# Mutating a nanobody against a glyoxalase superfamily protein

Our target was a Glyoxalase/Bleomycin resistance protein/Dioxygenase superfamily protein from Bacillota.

Target sequence, possibly a single domain: MENQIGFEGFIQIAIVVDDIGKAAETWANLFGVPVPEIRVQLPSHNPDLTYRGQPAYYGLKLAVIRAGGFVIELHEPDERPSTFREFLDKHGNGVHHLGFQVGERRDAVVGELEKMGYAMRTIGYYPGSSWTIVDSEDDLGVNLNIKPRA

Starting nanobody, numbered sequentially along the chain: QVKLEESGGGSVQTGGSLRLTCAASGRTKGIAMMGWFRQAPGKEREFVSGIRSDGTTTGYADSVKGRFTISRDNAKNTVDLQMNSLKPEDTAIYYCAATFWEFPSWKEENYDYWGQGTQVTVSS

A model of the two together, with the target as the first chain:
Amino acid sequence: MENQIGFEGFIQIAIVVDDIGKAAETWANLFGVPVPEIRVQLPSHNPDLTYRGQPAYYGLKLAVIRAGGFVIELHEPDERPSTFREFLDKHGNGVHHLGFQVGERRDAVVGELEKMGYAMRTIGYYPGSSWTIVDSEDDLGVNLNIKPRA
Amino acid sequence: QVKLEESGGGSVQTGGSLRLTCAASGRTKGIAMMGWFRQAPGKEREFVSGIRSDGTTTGYADSVKGRFTISRDNAKNTVDLQMNSLKPEDTAIYYCAATFWEFPSWKEENYDYWGQGTQVTVSS
């Protein structure tokens, strides 16, 4: 299949946690790196962000730890509906998704995953790129994030 | 997309005042932080001032504290920088910047959207 994701495109492990301050500090201490800043997305009506086919409205705390050729993203969702809140409610702390950069093949890759029966749980756009959460956790044990570029 | 457009730049003598305005247009709801940076010839771009969406949480570079005041009008989607007691060292291109993320710091890399800049020249 010419539109496969490919492991060479792996760029991130995204983890949902119930206490990002504690998690960020613990990760930093274990690996001997600076404690990352925690950034906050305030809730807003964003037409470029959907969750299960509806406009998304939620707050999120995020911290990023650089781990050589990929990043560890820590996510703490607020109480509003989102892919991260859904995960935390269902599973507790854990790995939410693996992220892959697929370049110009993004639409083709997502299209093939849809043909295989996977829903796109969340789609978001940001300057020059996008993120798409493939709803695969029941089959693969983890969701996928498909990005044209990081 | 968010577009940022600066205005209010120009030339003044030492001790003078200028007011810069940054107008945000496009998809502006949810902008968490806006700010001003400046770049003098041959130097790195540096932080000048920032303001959060509450309109009251502000930050200033040490070199401008007490002389510059940032304010934000969410109804107009504008951010102003009142610059008083200007010095030749304030000569630079001033850039407006914005992000949808609140960070604890005002670092340049925290901002996603940038204006094209407006020249401020302070003569002796």

Every structure and binding outcome here came from computer prediction, and none from an experiment.

## Round 1: F103L

We began with F103L, and predicted affinity decreased sharply. In the binder's CDR3 loop, Phe103 had rested against the target's Arg39. With leucine, the nanobody could not be placed reliably. Perhaps that arginine needed a flat aromatic face to lie against.

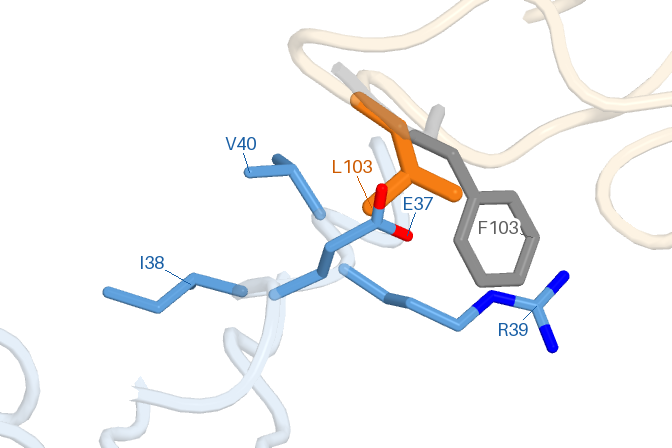
F103L near the target's Glu37, Arg39 and Val40, with the old side chain in gray, the new in orange and target residues in blue. Throughout, dashed lines are the polar contacts of just the one model drawn; a bond that most other predictions lack is treated as absent in the text.

## Round 2: W101E

W101E made the modelled interaction much weaker. Trp101, also in CDR3, had spanned the target's Arg39, Val40, Gln41 and Leu62, and glutamate left no dependable binding position. A small, charged side chain probably could not cover this partly hydrophobic strand surface.

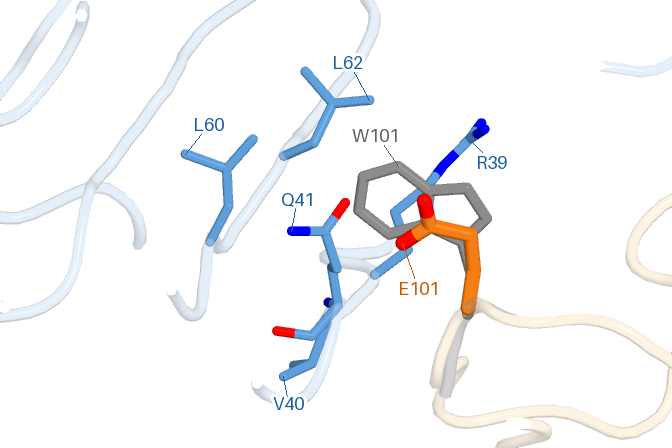
W101E overlaid on the earlier pose, with the target's Arg39, Val40, Gln41, Leu60 and Leu62.

## Round 3: R27E

With R27E, predicted affinity held about steady. Arg27 in CDR1 had touched the target's Pro47 and formed a salt bridge with Asp48. After the charge reversal, the binder shifted, and Glu27 met the target's Pro127 and hydrogen-bonded to the Gly128 backbone. The binder's Val2 and Phe100 also reached Pro127, and its Asn110 hydrogen-bonded to Glu37, possibly offsetting the loss. The starting design remained the current lead.

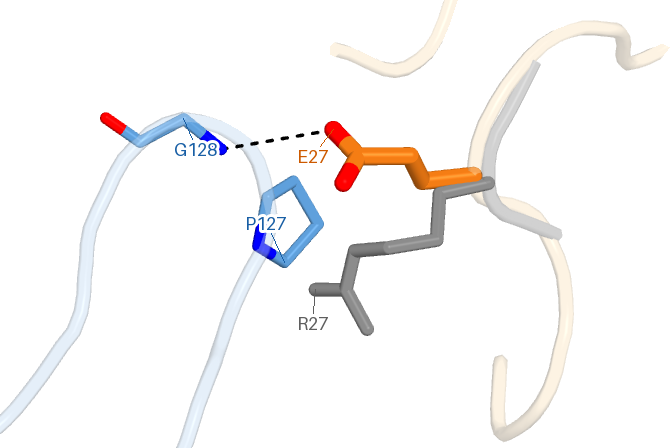
R27E by the target's Pro127 and Gly128, with the old binder overlaid on the new pose.

## Round 4: D112G

Predicted affinity fell steeply with D112G, which left the binder's placement uncertain. Asp112 in CDR3 had only grazed the target's Pro127, so contacts did not explain this. Glycine may have made the loop too flexible.

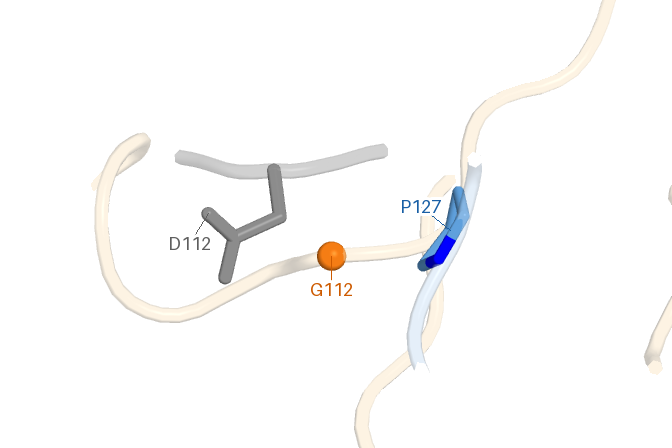
D112G beside the target's Pro127.

## Round 5: P104T

Next came P104T, and the modelled interaction got far weaker. The binder's Pro104 had sat against the target's Glu37, whereas threonine gave no trustworthy complex. Proline restricts the backbone, so it may have held CDR3 in shape.

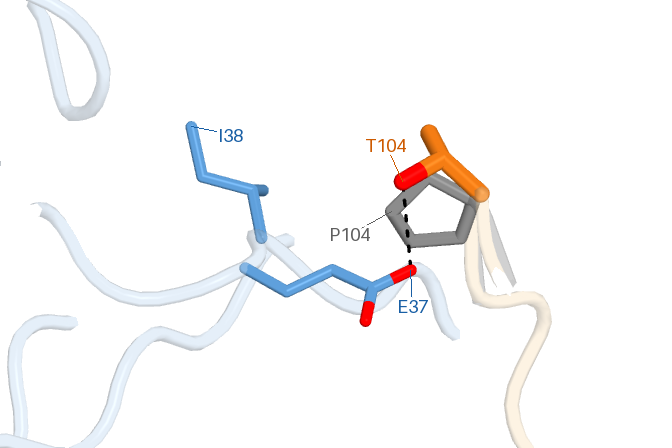
P104T near the target's Glu37 and Ile38.

## Round 6: S53R

S53R brought a large decrease in predicted affinity, with no reliable docking arrangement. Ser53 in CDR2 had just brushed the target's Leu42. A long, charged arginine may have fitted poorly beside that hydrophobic residue.

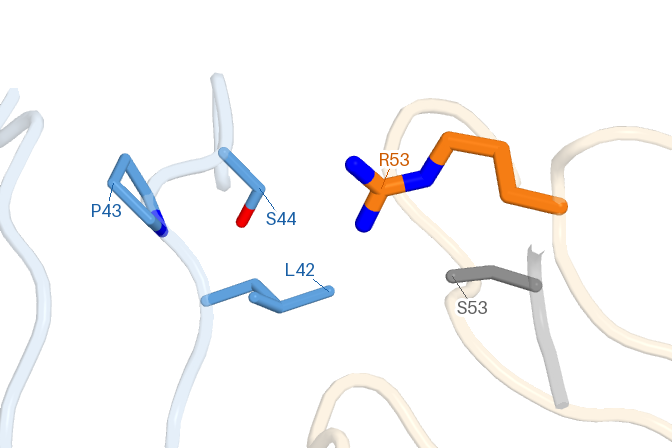
S53R near the target's Leu42, Pro43 and Ser44.

## Round 7: F103W + N110H

F103W + N110H increased predicted affinity, and the pair became the current lead. Trp103 kept phenylalanine's contact with the target's Arg39 and extended to Glu37. Further along CDR3, His110 hydrogen-bonded to Glu37, which Asn110 had only skimmed. Both a broader ring and a hydrogen-bond donor plausibly suited this charged patch, but neither mutation was tried alone, so we could not divide the credit.

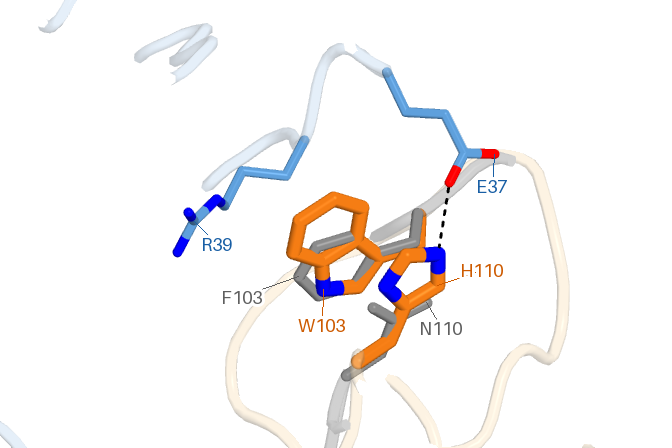
F103W + N110H with the target's Glu37 and Arg39.

## Round 8: P104D

Against that new lead, P104D weakened the modelled interaction greatly. Proline's contact with the target's Glu37 dwindled to a faint touch with aspartate. Like charges may have repelled, although neutral threonine had also fared badly, pointing to the loss of proline itself.

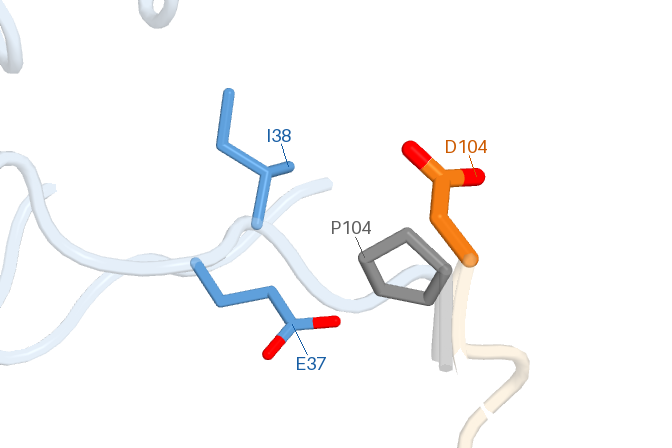
P104D near the target's Glu37 and Ile38.

## Round 9: P104I

P104I lowered predicted affinity by a wide margin. The binder moved, and Ile104 left the target's Glu37 for Val40, adding a backbone hydrogen bond there. The binder's Phe100 gained contacts with Ser44, Asn46 and Pro47, but its Trp101 lost Arg39 and Val40, and Arg27 stopped leaning on Asp48. Hydrophobic bulk apparently could not replace proline's hold on the loop.

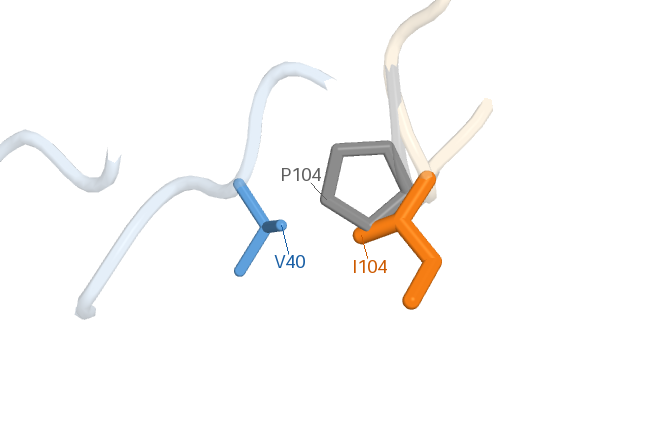
P104I by the target's Val40, with the old binder overlaid on the new pose.

## Round 10: K29F

The modelled interaction got stronger with K29F, which we carried into the current lead. Lys29 in CDR1 had made no consistent contact, whereas phenylalanine settled against the target's Asn46 and Pro47. Aromatic rings often pair well with proline, which may have helped.

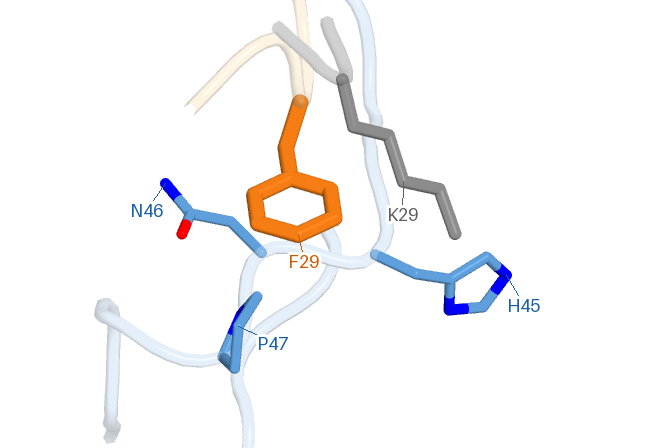
K29F beside the target's His45, Asn46 and Pro47.

## Round 11: F29P

F29P left predicted affinity essentially unchanged. Proline gave up the ring's contacts with the target's Asn46 and Pro47 and only brushed Ser44 and His45. Meanwhile, the binder's Arg27 traded its packing against Asp48 for a hydrogen bond to Asn46. So the ring was dispensable: perhaps that bond compensated, or removing lysine had been part of the earlier benefit. Phe29 stayed.

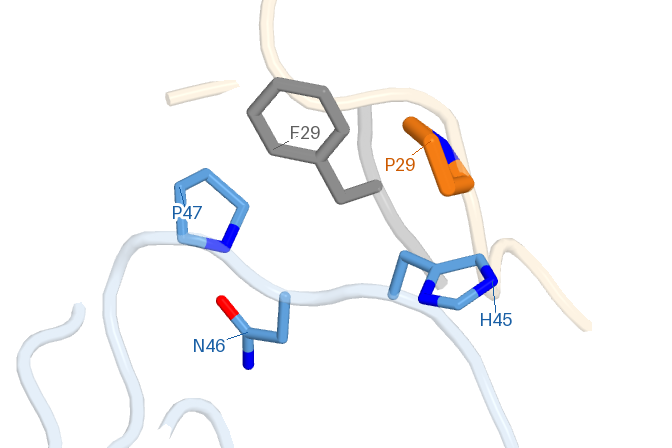
F29P beside the target's His45, Asn46 and Pro47.

## Round 12: R27N

After R27N, the modelled interaction was about as strong as before. Asparagine replaced the salt bridge to the target's Asp48 with hydrogen bonds to Asn46 and Asp48, while the binder's Asp112 gained contact with Pro127. As in round 3, the positive charge appeared optional. Arg27 was retained.

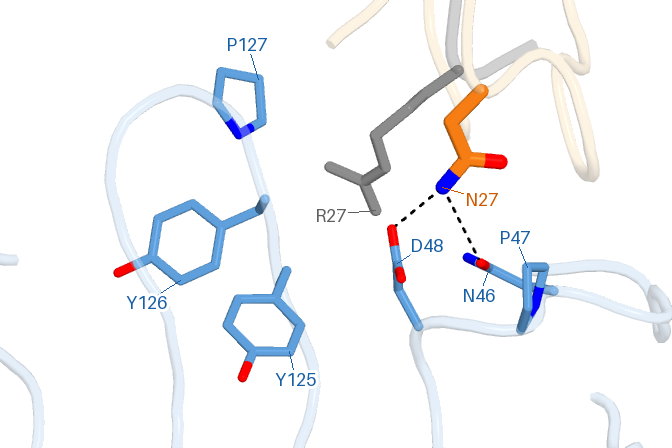
R27N among the target's Asn46, Pro47, Asp48, Tyr126 and Pro127.

## Round 13: Y113F

Predicted affinity hardly moved with Y113F. At the end of CDR3, either ring lay against the target's Pro127, suggesting that the hydroxyl contributed little. The current lead kept tyrosine.

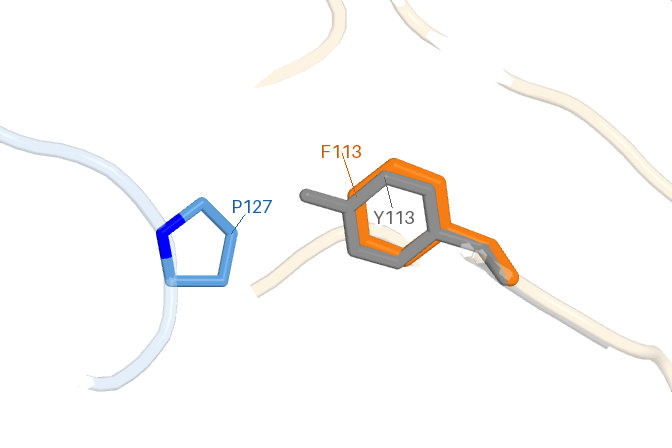
Y113F beside the target's Pro127.

## Round 14: P104T + Y113R

P104T + Y113R decreased predicted affinity. The binder's Thr104 hydrogen-bonded to the target's Glu37 and Ser105 added a backbone bond there, but Lys107 lost its salt bridge to that residue. Arg113 kept only a trace of tyrosine's contact with Pro127, while Arg27 shifted its packing from Asp48 to Pro127. Threonine had already hurt in an earlier design, so we could not single out Y113R.

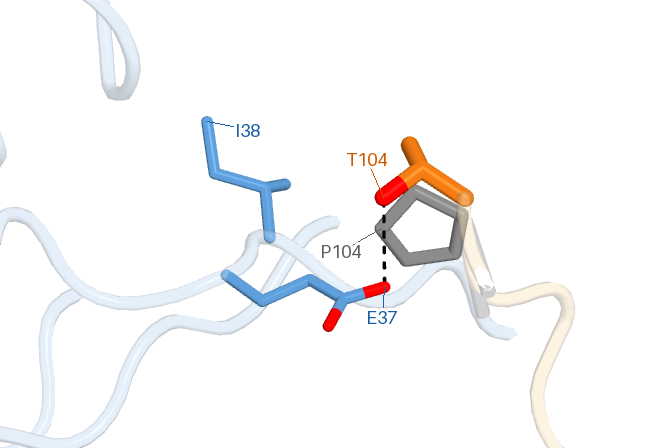
The P104T mutation near the target's Glu37 and Ile38.

## Round 15: F100D

With F100D, the modelled interaction grew stronger, and this became the current lead. Phe100 in CDR3 had lightly touched the target's Val40 and Gln41. Aspartate grazed only Val40, and the binder's Arg27 lost its packing against Asp48. These contacts did not account for the gain.

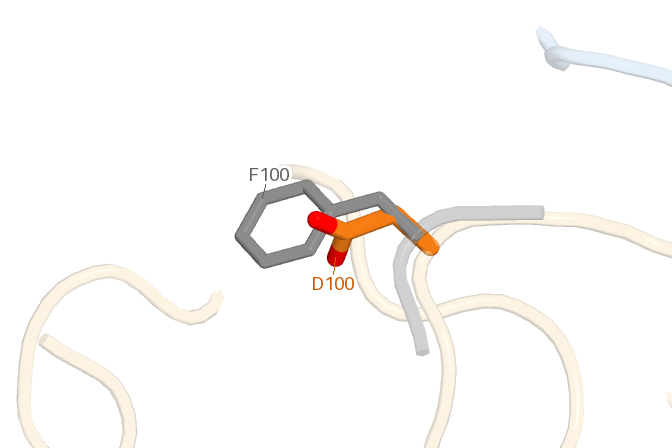
F100D, with no target residue close enough to be drawn.

## What this target wants

The best design carried K29F + F100D + F103W + N110H. Its predicted affinity was far above that of the start, and its interface was modelled with confidence.

Final sequence: QVKLEESGGGSVQTGGSLRLTCAASGRTFGIAMMGWFRQAPGKEREFVSGIRSDGTTTGYADSVKGRFTISRDNAKNTVDLQMNSLKPEDTAIYYCAATDWEWPSWKEEHYDYWGQGTQVTVSS

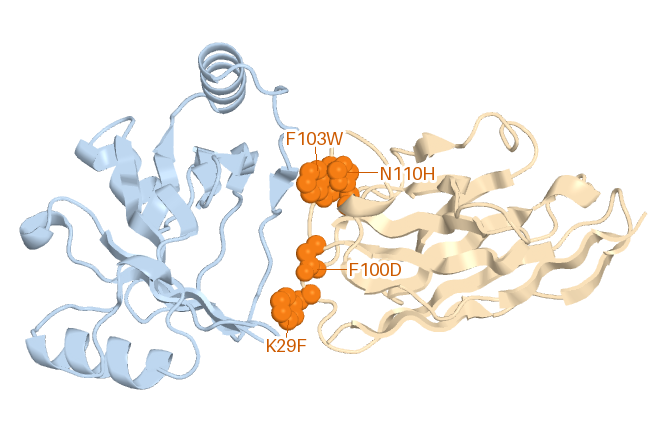
The final complex, with the target in pale blue, the binder in pale orange and mutated side chains as orange spheres.

So what did the predictions favor? Above all, they favored a CDR3 that covered the target from Glu37 to Leu42. That meant large aromatics at binder positions 101 and 103, beside the target's Arg39, and proline at 104. The binder's Glu102 paired backbones with Val40, while its Ser105, Lys107 and His110 offered hydrogen bonds and a positive charge to Glu37. Aspartate was preferred to phenylalanine at 100, for unclear reasons.

The edges were more forgiving. Near the target's Asn46 and Pro47, binder position 29 did well with phenylalanine or proline, and 27 accepted arginine, asparagine or glutamate. Either tyrosine or phenylalanine served at 113, against the target's Pro127, which the binder's Gln1 and Arg27 also touched in the final model.

The predictions argued against glutamate at 101, leucine at 103 and every tested replacement of Pro104. They also disfavored arginine at 53 and glycine at 112, a reminder that residues making almost no contact could still matter greatly.